# Substitutions in a nanobody designed against a pentapeptide repeat protein

A binder for this site on a pentapeptide repeat-containing protein had to accommodate acidic side chains, which are costly to bury without a partner, beside aromatic and aliphatic ones, which favor nonpolar cover. A model judged each substitution's effect on binding, so all structures and outcomes here were computed rather than measured.

Target sequence: MEGNLNRKFDLHKKWVETIGKEGEMLKLDEVDLRSFDLSGILLEQAYLIECIFDHLRLENIDFHTSLLASSTFKNAYLDKCDFYKSDLRYTDFSNCVIKNSRFSKGDCWEAIFRNAYLLDCNLINVSFYLTDFSWARLENIDISVATFEETLLGGVTLKNIKGIEEAHIKSINIGTLEKPILLKSDEAKKWMLEKCEVSG

Starting nanobody: QVQLVESGGGLVQAGGSLRLSCAASGITLKRSVSAWYRQDPGKQRALVARIVTKRRIYYDDSVKGRFTISRDNAKNTVHLQMNSLKPEDTAVYYCNARPRYMKEQYWGQGTQVTVSS

The two are predicted to dock like this:
């Protein structure tokens, strides 16, 4: 099993490096990766659906353009990770610490960031439909041109957020899924501006 | 044409169990978010349990530990195992499904659950 996975990683590396001419694209479905050291493993442009990365320490991992739908990263530590243009629908980043990471142009439809701490992250042009940031702490974050629709922000801490005026804020939910309190358009933007603490 | 058909409702004594089933056609439940809702007379439908994947499941606080939602992808069915039933669990229960790639959702016609004291 483990040796077979290492062979898949090697084939994927060749596939990426030859732009699809050699090797084989990594396709993992419902794979538990918690026992693996992913350092130096190429994970960009990969199929990684419903995989488990929980509790891992992920540093300098490139996931750009990967299909990560329904994968979990619960209680993980992420630093300098790249999710550019990644499919993050239904992912679970609950209780993560996420630093210096890029999510720009990602799709976070119904992704969970409950109780997560995001620091120095790029969220430019991300889709946040029903994304759950309940009790999350977002600090030094750029959300320019990101889309918010029924995005859960109950109990969120916002500090030094750039791009609120440039974001497409259709609605936010400052309640819960079960008992929503929806704020729309200008009211949502006003709430976010008032909630946001500016670093002095 | 999407169709959701519930079965397994009925009358049961308090403390008993029931298993609700929902058979789907026209959609693949593996690629859908499935749920059970309940409706009391004169009220809006309320979420009871919701399954996205076998590892991402939500339960209303009133049923945690007593109810279990599951999905059988081979049979294209979703189930609600209802244990330790109480009279306040009496309601019409509805199956709900939404393909993950769409905002449109589909409903069954409902099945009555009645729990006598």
């Amino acid at each position: 099993m483990e040796g077979n996975l290492n062979r898949k990683f090697d084939l994927h590396k060749k596939w990426v490096e030859t732009i699809g001419k050699e090797g084989e694209m990594l396709k993992l479905d419902e794979v538990d990766l918690r026992s693996f050291d992913l350092s130096g493993i190429l994970l960009e442009q990969a199929y990684l659906i419903e995989c488990i990365f929980d509790h891992l320490r992920l540093e300098n991992i490139d996931f750009h353009t990967s299909l990560l739908a329904s994968s979990t990263f619960k209680n993980a530590y992420l630093d300098k990770c790249d999710f550019y243009k990644s499919d993050l629908r239904y992912t679970d980043f609950s209780n993560c610490v996420i630093k210096n990471s890029r999510f720009s142009k990602g799709d976070c439809w119904e992704a969970i960031f409950r109780n997560a701490y995001l620091l120095d992250c790029n969220l430019i042009n991300v889709s946040f439909y029903l994304t759950d940031f309940s009790w999350a702490r977002l600090e030094n974050i750029d959300i320019s041109v990101a889309t918010f629709e029924e995005t859960l922000l109950g109990g969120v801490t916002l500090k030094n957020i750039k791009g609120i005026e440039e974001a497409h804020i259709k609605s936010i939910n400052i309640g819960t899924l079960e008992k929503p309190i929806l704020l729309k358009s200008d009211e949502a933007k006003k709430w976010m501006l008032e909630k946001c603490e500016v670093s002095g | 044409q999407v169709q959701l058909v519930e079965s397994g409702g009925g009358l049961v004594q308090a403390g008993g169990s029931l298993r609700l089933s929902c058979a789907a056609s026209g959609i693949t439940l593996k690629r859908s978010v499935s749920a059970w809702y309940r409706q009391d007379p004169g009220k809006q439908r309320a979420l009871v349990a919701r399954i996205v994947t076998k590892r991402r499941i939500y339960y209303d606080d009133s049923v945690k530990g007593r109810f279990t939602i599951s999905r059988d992808n081979a049979k294209n069915t979703v189930h609600l195992q209802m244990n330790s039933l109480k009279p306040e669990d009496t309601a019409v229960y509805y199956c709900n499904a939404r393909p993950r790639y769409m905002k449109e959702q589909y409903w069954g016609q409902g099945t009555q659950v009645t729990v006598s004291s």

Numbering was sequential along each chain, with no antibody scheme applied. Substitutions were always in the nanobody, and residues of the target are identified as such. Each variant was compared with the parent, the best design up to that point.

## R to Y at position 50, R to Q at position 98

This pair was expected to hurt binding. In the parent, R50 in CDR2 and R98 in CDR3 both formed salt bridges with target E110. Neither replacement was charged, and the variant had no reliable pose. Leaving the carboxylate without either partner may have been responsible.

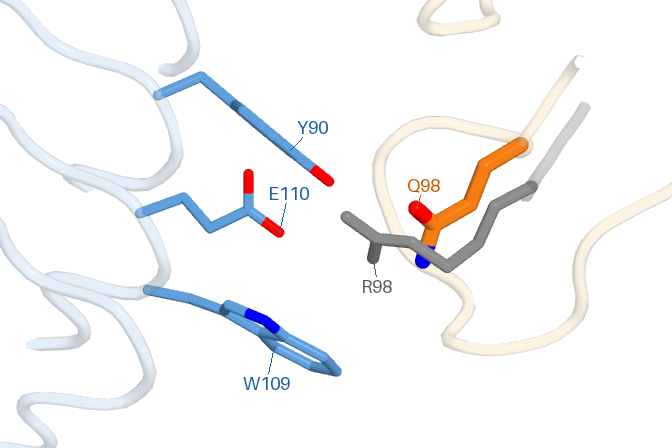
R to Q at position 98 near target Y90, W109 and E110, with the old side chain gray, the new one orange and target residues blue. Here and below, any dashes link polar atoms that lie close in one sampled model; only those that persist from model to model count as bonds in the text.

## R to E at position 50

Reversing this charge was predicted to be neutral, and the parent was kept. The salt bridge gave way to a like charge near target E110, but the pose shifted: CDR3 residue R100 traded packing on target Y90 for target I49 and A69, and the M102 backbone hydrogen-bonded to target R89. These gains may have offset the repulsion.

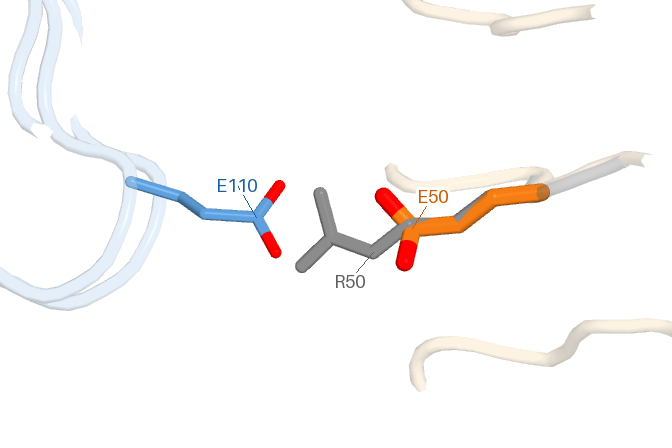
R to E at position 50 near target E110, with the old binder laid onto the new pose.

## R to W at position 98, K to I at position 103

Predicted affinity fell, and no dependable pose emerged. In CDR3, R98 had paired with target E110, while K103 had paired with target E149 and rested against target W109 and Y129. Hydrophobic replacements could not supply either salt bridge, a plausible cause of the decline.

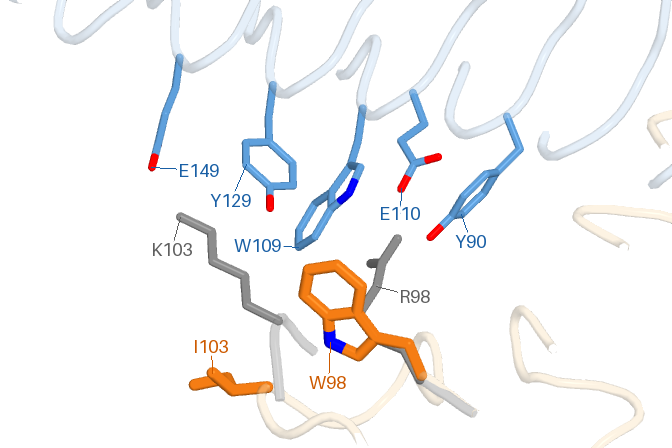
R to W at position 98 and K to I at position 103, laid onto the earlier pose, with target Y90, W109, E110, Y129 and E149.

## V to T at position 33, R to L at position 56

By the model, this variant was less likely to bind and could not be placed with confidence. V33 in CDR1 had packed against target Y90. R56 in CDR2 had hydrogen-bonded to the backbone of target Y90 and E110 and contacted target Y90 and I112. Threonine added polarity beside a ring and leucine removed hydrogen-bond donors; either could have mattered.

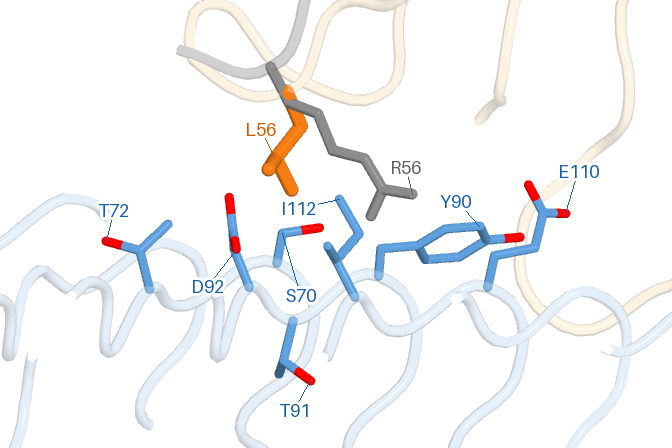
R to L at position 56 near target Y90, T91, E110 and I112.

## V to I at position 33, Y to W at position 101

These enlargements were predicted to be deleterious. V33 had lain against target Y90, and Y101 in CDR3 against target R89. Crowding was possible, but without a trustworthy pose the cause remained unresolved.

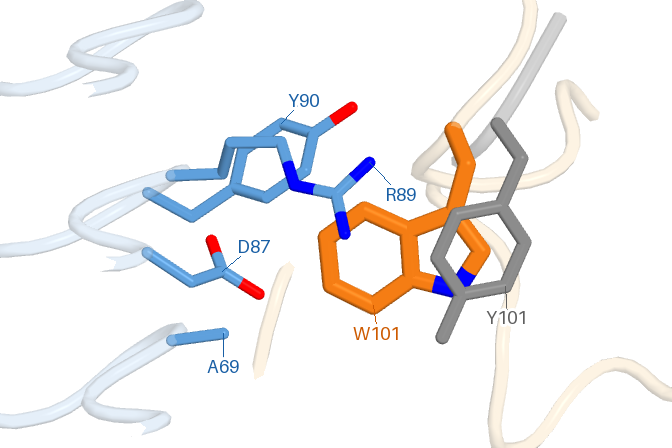
Y to W at position 101 near target A69, D87, R89 and Y90.

## R to Y at position 100

Predicted affinity rose, and this variant became the parent. R100 had packed on target Y90 and hydrogen-bonded to it through its backbone. Y100 covered target I49, A69, S70 and Y90, with hydrogen bonds to target E50 and S70 and a backbone bond to target R89. The ring appeared to suit this partly nonpolar patch, outweighing the loss of Y101's packing on target R89 and K103's bridge to target E149.

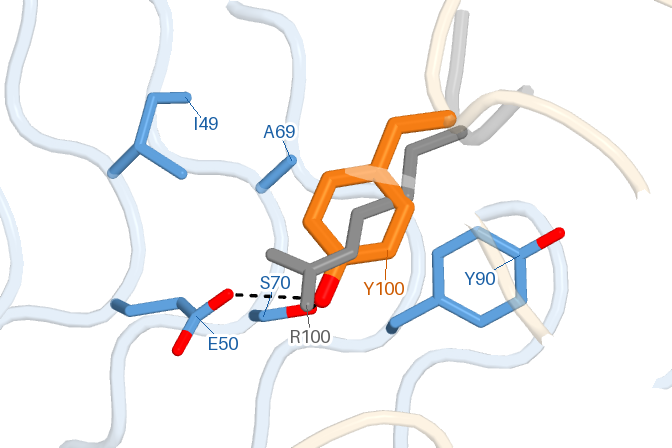
R to Y at position 100 near target I49, E50, A69, S70 and Y90, with the old binder laid onto the new pose.

## Y to D at position 58, R to Y at position 98

The model predicted little change, so neither substitution was retained. In this parent, Y58 in CDR2 only grazed target E178, and R98 was also marginal. D58 made no stable contact, while Y98 packed against target R89, Y90 and W109. The pose shifted, and CDR1 residue K30 lost its bridges to target D29 and E30, perhaps cancelling the gain.

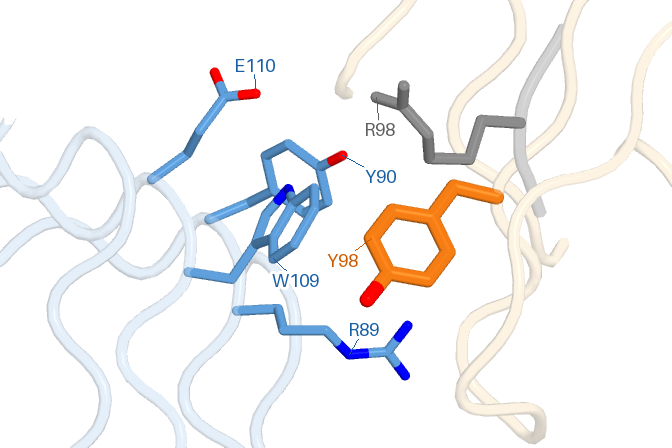
R to Y at position 98 near target R89, Y90, W109 and E110.

## Y to F at position 100, Y to D at position 101

Together these were expected to hurt. F100 preserved the ring's packing but lacked the hydrogen bonds to target E50 and S70. D101, like the tyrosine before it, made only glancing contact. K30 and its CDR1 neighbor R31 lost bridges to target D29 and E50, respectively. The missing hydroxyl could not be separated from the added charge as a cause.

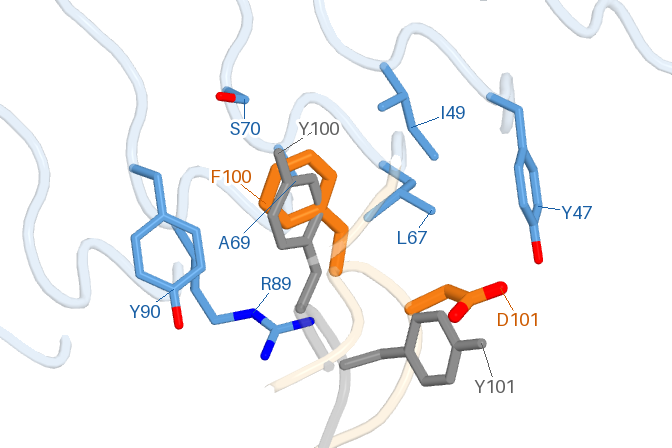
Y to F at position 100 and Y to D at position 101 near target Y47, I49, L67, A69, S70, R89 and Y90.

## R to G at position 50

Predicted affinity fell sharply, with no credible pose. Glycine removed the bridge to target E110 along with the whole side chain. Since glutamate had been tolerated in the earlier parent, lost bulk or added backbone flexibility may have mattered more than charge.

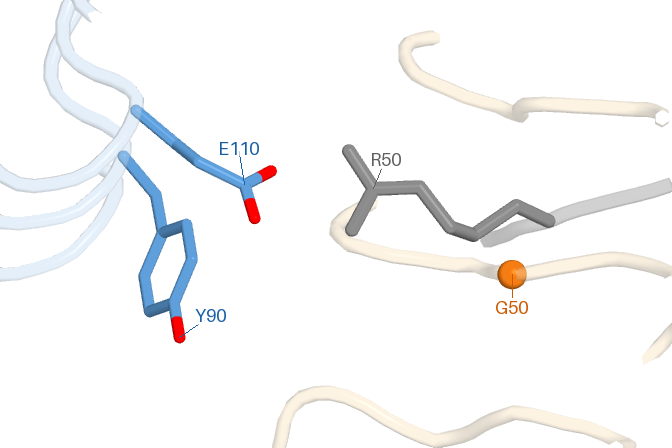
R to G at position 50 near target Y90 and E110.

## R to K at position 31, K to R at position 103

This exchange was predicted to be neutral and was not adopted. K31 kept the bridges to target D29, E30 and E50 but not the hydrogen bond to target Y47. Position 103 moved from packing on target W109 to pairing with target D87 and D107, close to the like charge of target R89. Conserving both charges seemed sufficient.

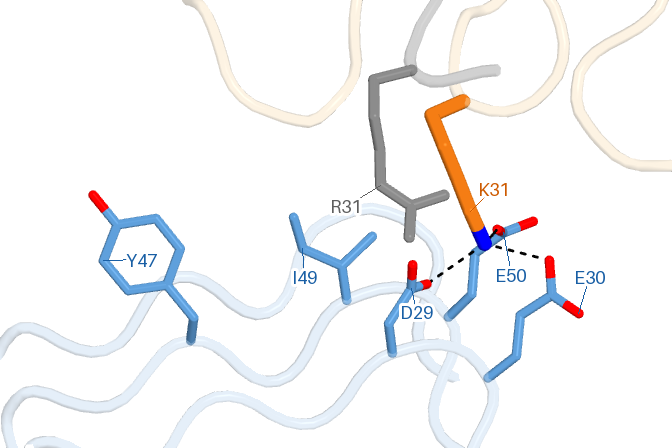
R to K at position 31 near target D29, E30, Y47, I49 and E50.

## R to K at position 31, Y to L at position 100

By the model, binding was about as likely as before, and the parent stood. In a shifted pose, K31 again bridged the same acids. L100 covered target I49, E50, A69, S70 and Y90 without tyrosine's hydrogen bonds, suggesting that filling this patch could matter more than bonding to it.

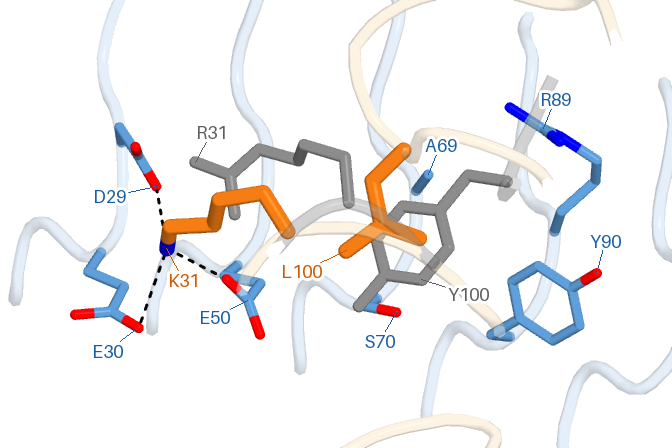
Y to L at position 100 and R to K at position 31 near target D29, E30, E50, A69, S70, R89 and Y90.

## Y to E at position 101, M to E at position 102

The two CDR3 glutamates were predicted to be deleterious. Both original residues had only brushed target R89. E101 packed on target Y47 and L67, and the E102 backbone bonded to target R89, but K30 lost its bridges to target D29 and E30, and R31 its bridge to target E50. Extra negative charge may have been unfavorable against this acidic surface.

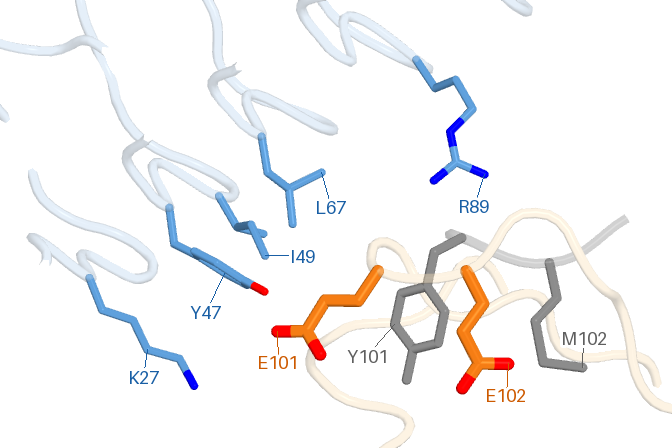
Y to E at position 101 and M to E at position 102 near target K27, Y47, I49, L67 and R89.

## R to K at position 50, M to S at position 102

Predicted affinity rose markedly, and both substitutions entered the parent. K50 maintained the bridge to target E110. S102 replaced methionine's slight contact with a backbone hydrogen bond to target R89, and Y101 gained packing on target Y47 and I49. That bond had also appeared in unimproved variants, so it could not alone explain the gain. Smaller side chains may have allowed a closer fit, though neither substitution was tested separately.

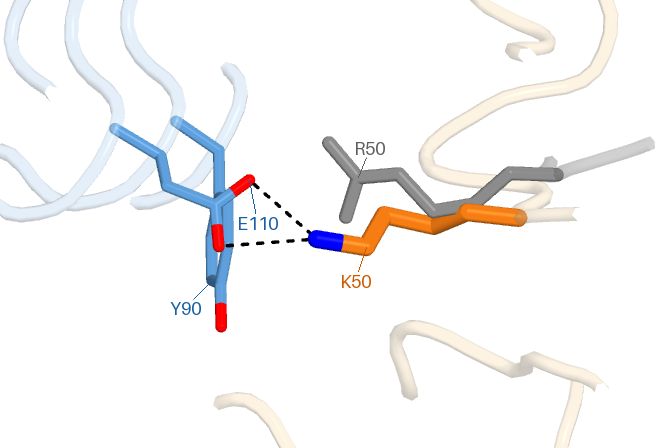
R to K at position 50 near target Y90 and E110.

## V to I at position 52, T to N at position 53

This CDR2 pair was expected to help and was carried forward. The nanobody's I52 packed on target Y90 as valine had, although R56 lost its packing on that ring. Position 53 exchanged packing on target E50 for a hydrogen bond to target S70, and K54 gained a bridge to target E30. The added polar contacts offered a plausible explanation.

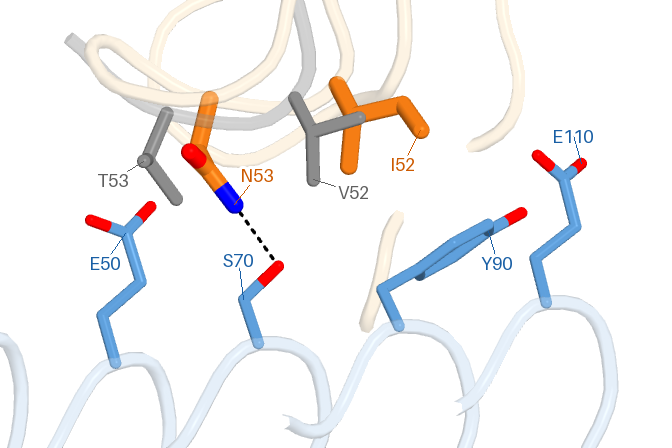
V to I at position 52 and T to N at position 53 near target E50, S70, Y90 and E110.

## P to E at position 99, S to T at position 102

The model rated this variant far less likely to bind. Position 99 remained peripheral, but T102 lost the backbone bond to target R89, and Y100 no longer packed on target E50 or S70. Removing proline's rigidity or adding a branched side chain may have distorted CDR3.

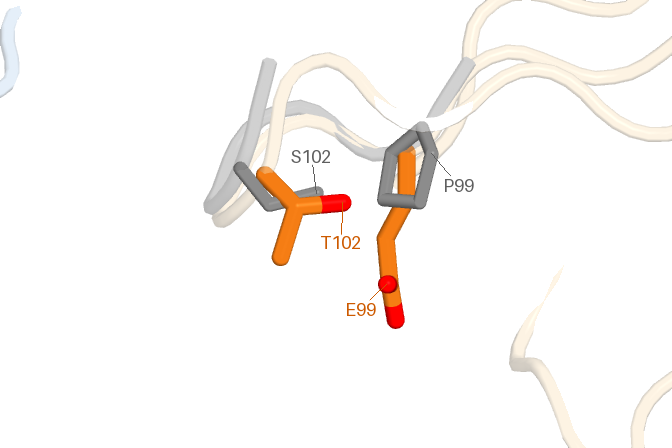
S to T at position 102 and P to E at position 99, with no target residue close enough to draw.

## R to M at position 98, K to Q at position 103

These substitutions were predicted to be strongly deleterious. M98 lost arginine's packing on target W109. Q103 avoided the like charge of target R89 but reduced the salt bridge with target D107 to a hydrogen bond, and K54 lost its bridge to target E30. Removing positive charge probably contributed.

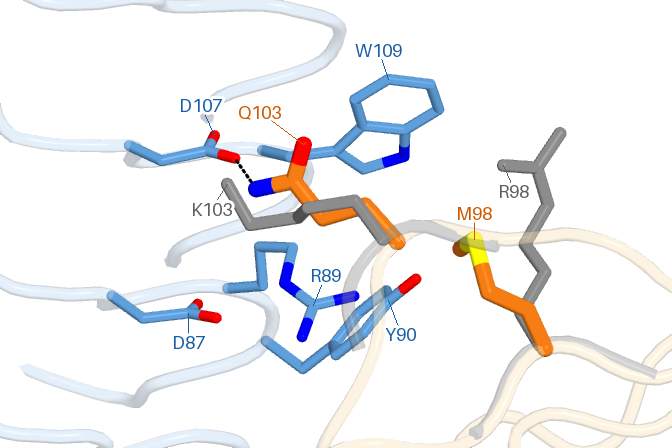
K to Q at position 103 and R to M at position 98 near target D87, R89, Y90, D107 and W109.

## R to L at position 31, R to T at position 56

Predicted affinity dropped steeply. L31 could not form arginine's bridge to target D29. T56 made no lasting contact, giving up the bonds to the backbone of target Y90 and E110 and the packing on target I112. Both replacements lacked the reach and charge that these contacts appeared to require.

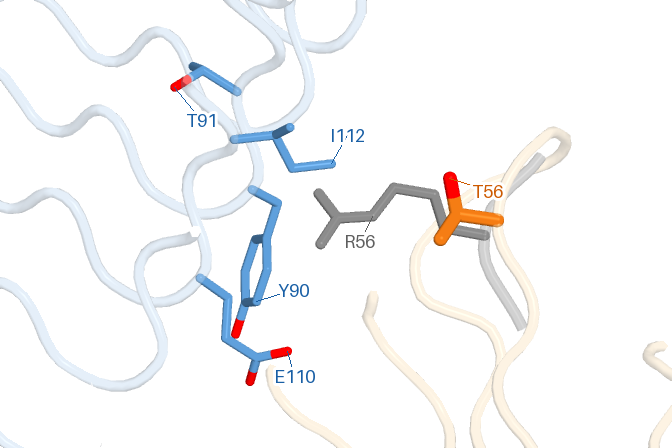
R to T at position 56 near target Y90, T91, E110 and I112.

## K to R at position 30, I to L at position 52

This pair was expected to hurt considerably. R30 bridged target D29 and E50 as well as lysine's partner, target E30, and L52 still packed on target Y90. However, N53 lost its bond to target S70, K54 its bridge to target E30, and R31 its packing on target D29. Neighboring residues may have been displaced, but the contacts did not fully explain so large a decline.

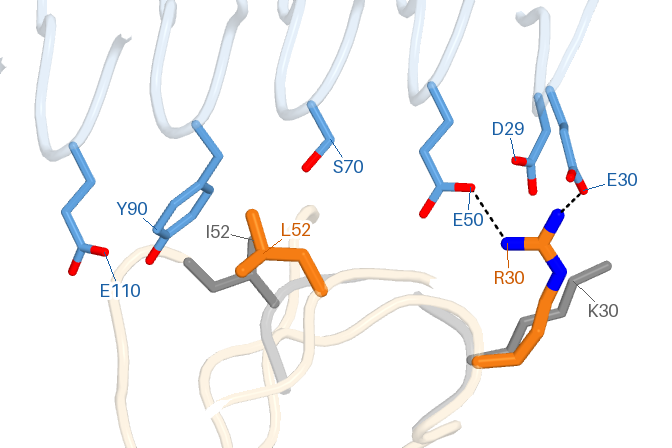
I to L at position 52 and K to R at position 30 near target D29, E30, E50, S70, Y90 and E110.

## The resulting design

The best design carried K50, I52, N53, Y100 and S102. By the model, it was far more likely to bind than the starting nanobody, and its interface was confidently predicted.

Final sequence: QVQLVESGGGLVQAGGSLRLSCAASGITLKRSVSAWYRQDPGKQRALVAKIINKRRIYYDDSVKGRFTISRDNAKNTVHLQMNSLKPEDTAVYYCNARPYYSKEQYWGQGTQVTVSS

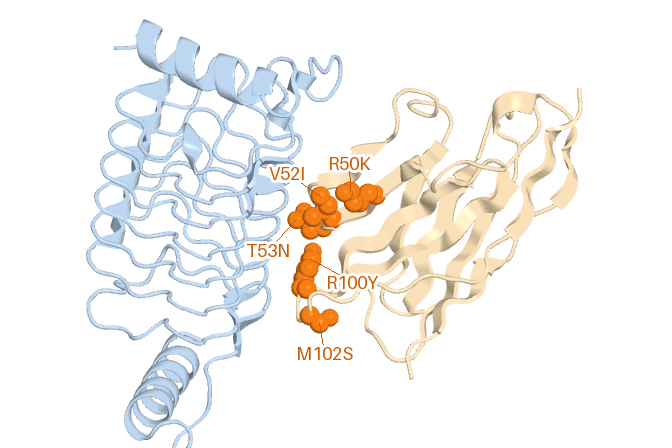
The final complex, with the target pale blue, the binder pale orange and side chains that differ from the start as orange spheres.

## What the predictions favored

The predictions favored nonpolar cover around target Y90, supplied by V33, I52 and Y100. Position 100 suited a large uncharged side chain reaching target I49, A69 and S70: tyrosine gave the only gain traced to a single substitution, and leucine was tolerated in a pair. Beside it, Y101 covered target Y47 and L67, while small polar residues, N53 and the backbone of S102, bonded to target S70 and R89.

Around this center, the model favored long basic side chains: K30, R31 and K54 toward target D29 and E30, K50 toward target E110, and K103 toward target D107. R56 reached the target backbone, and R98 lay against target W109.

Changes to avoid, by the predictions, were glycine at position 50 and, less certainly because they were tested in pairs, loss of R56, uncharged residues at 31 or 103, and acids at 99, 101 or 102. Even conservative exchanges at 30, 33, 52 and 102 appeared in variants predicted to bind less well, so similar chemistry did not guarantee a similar fit.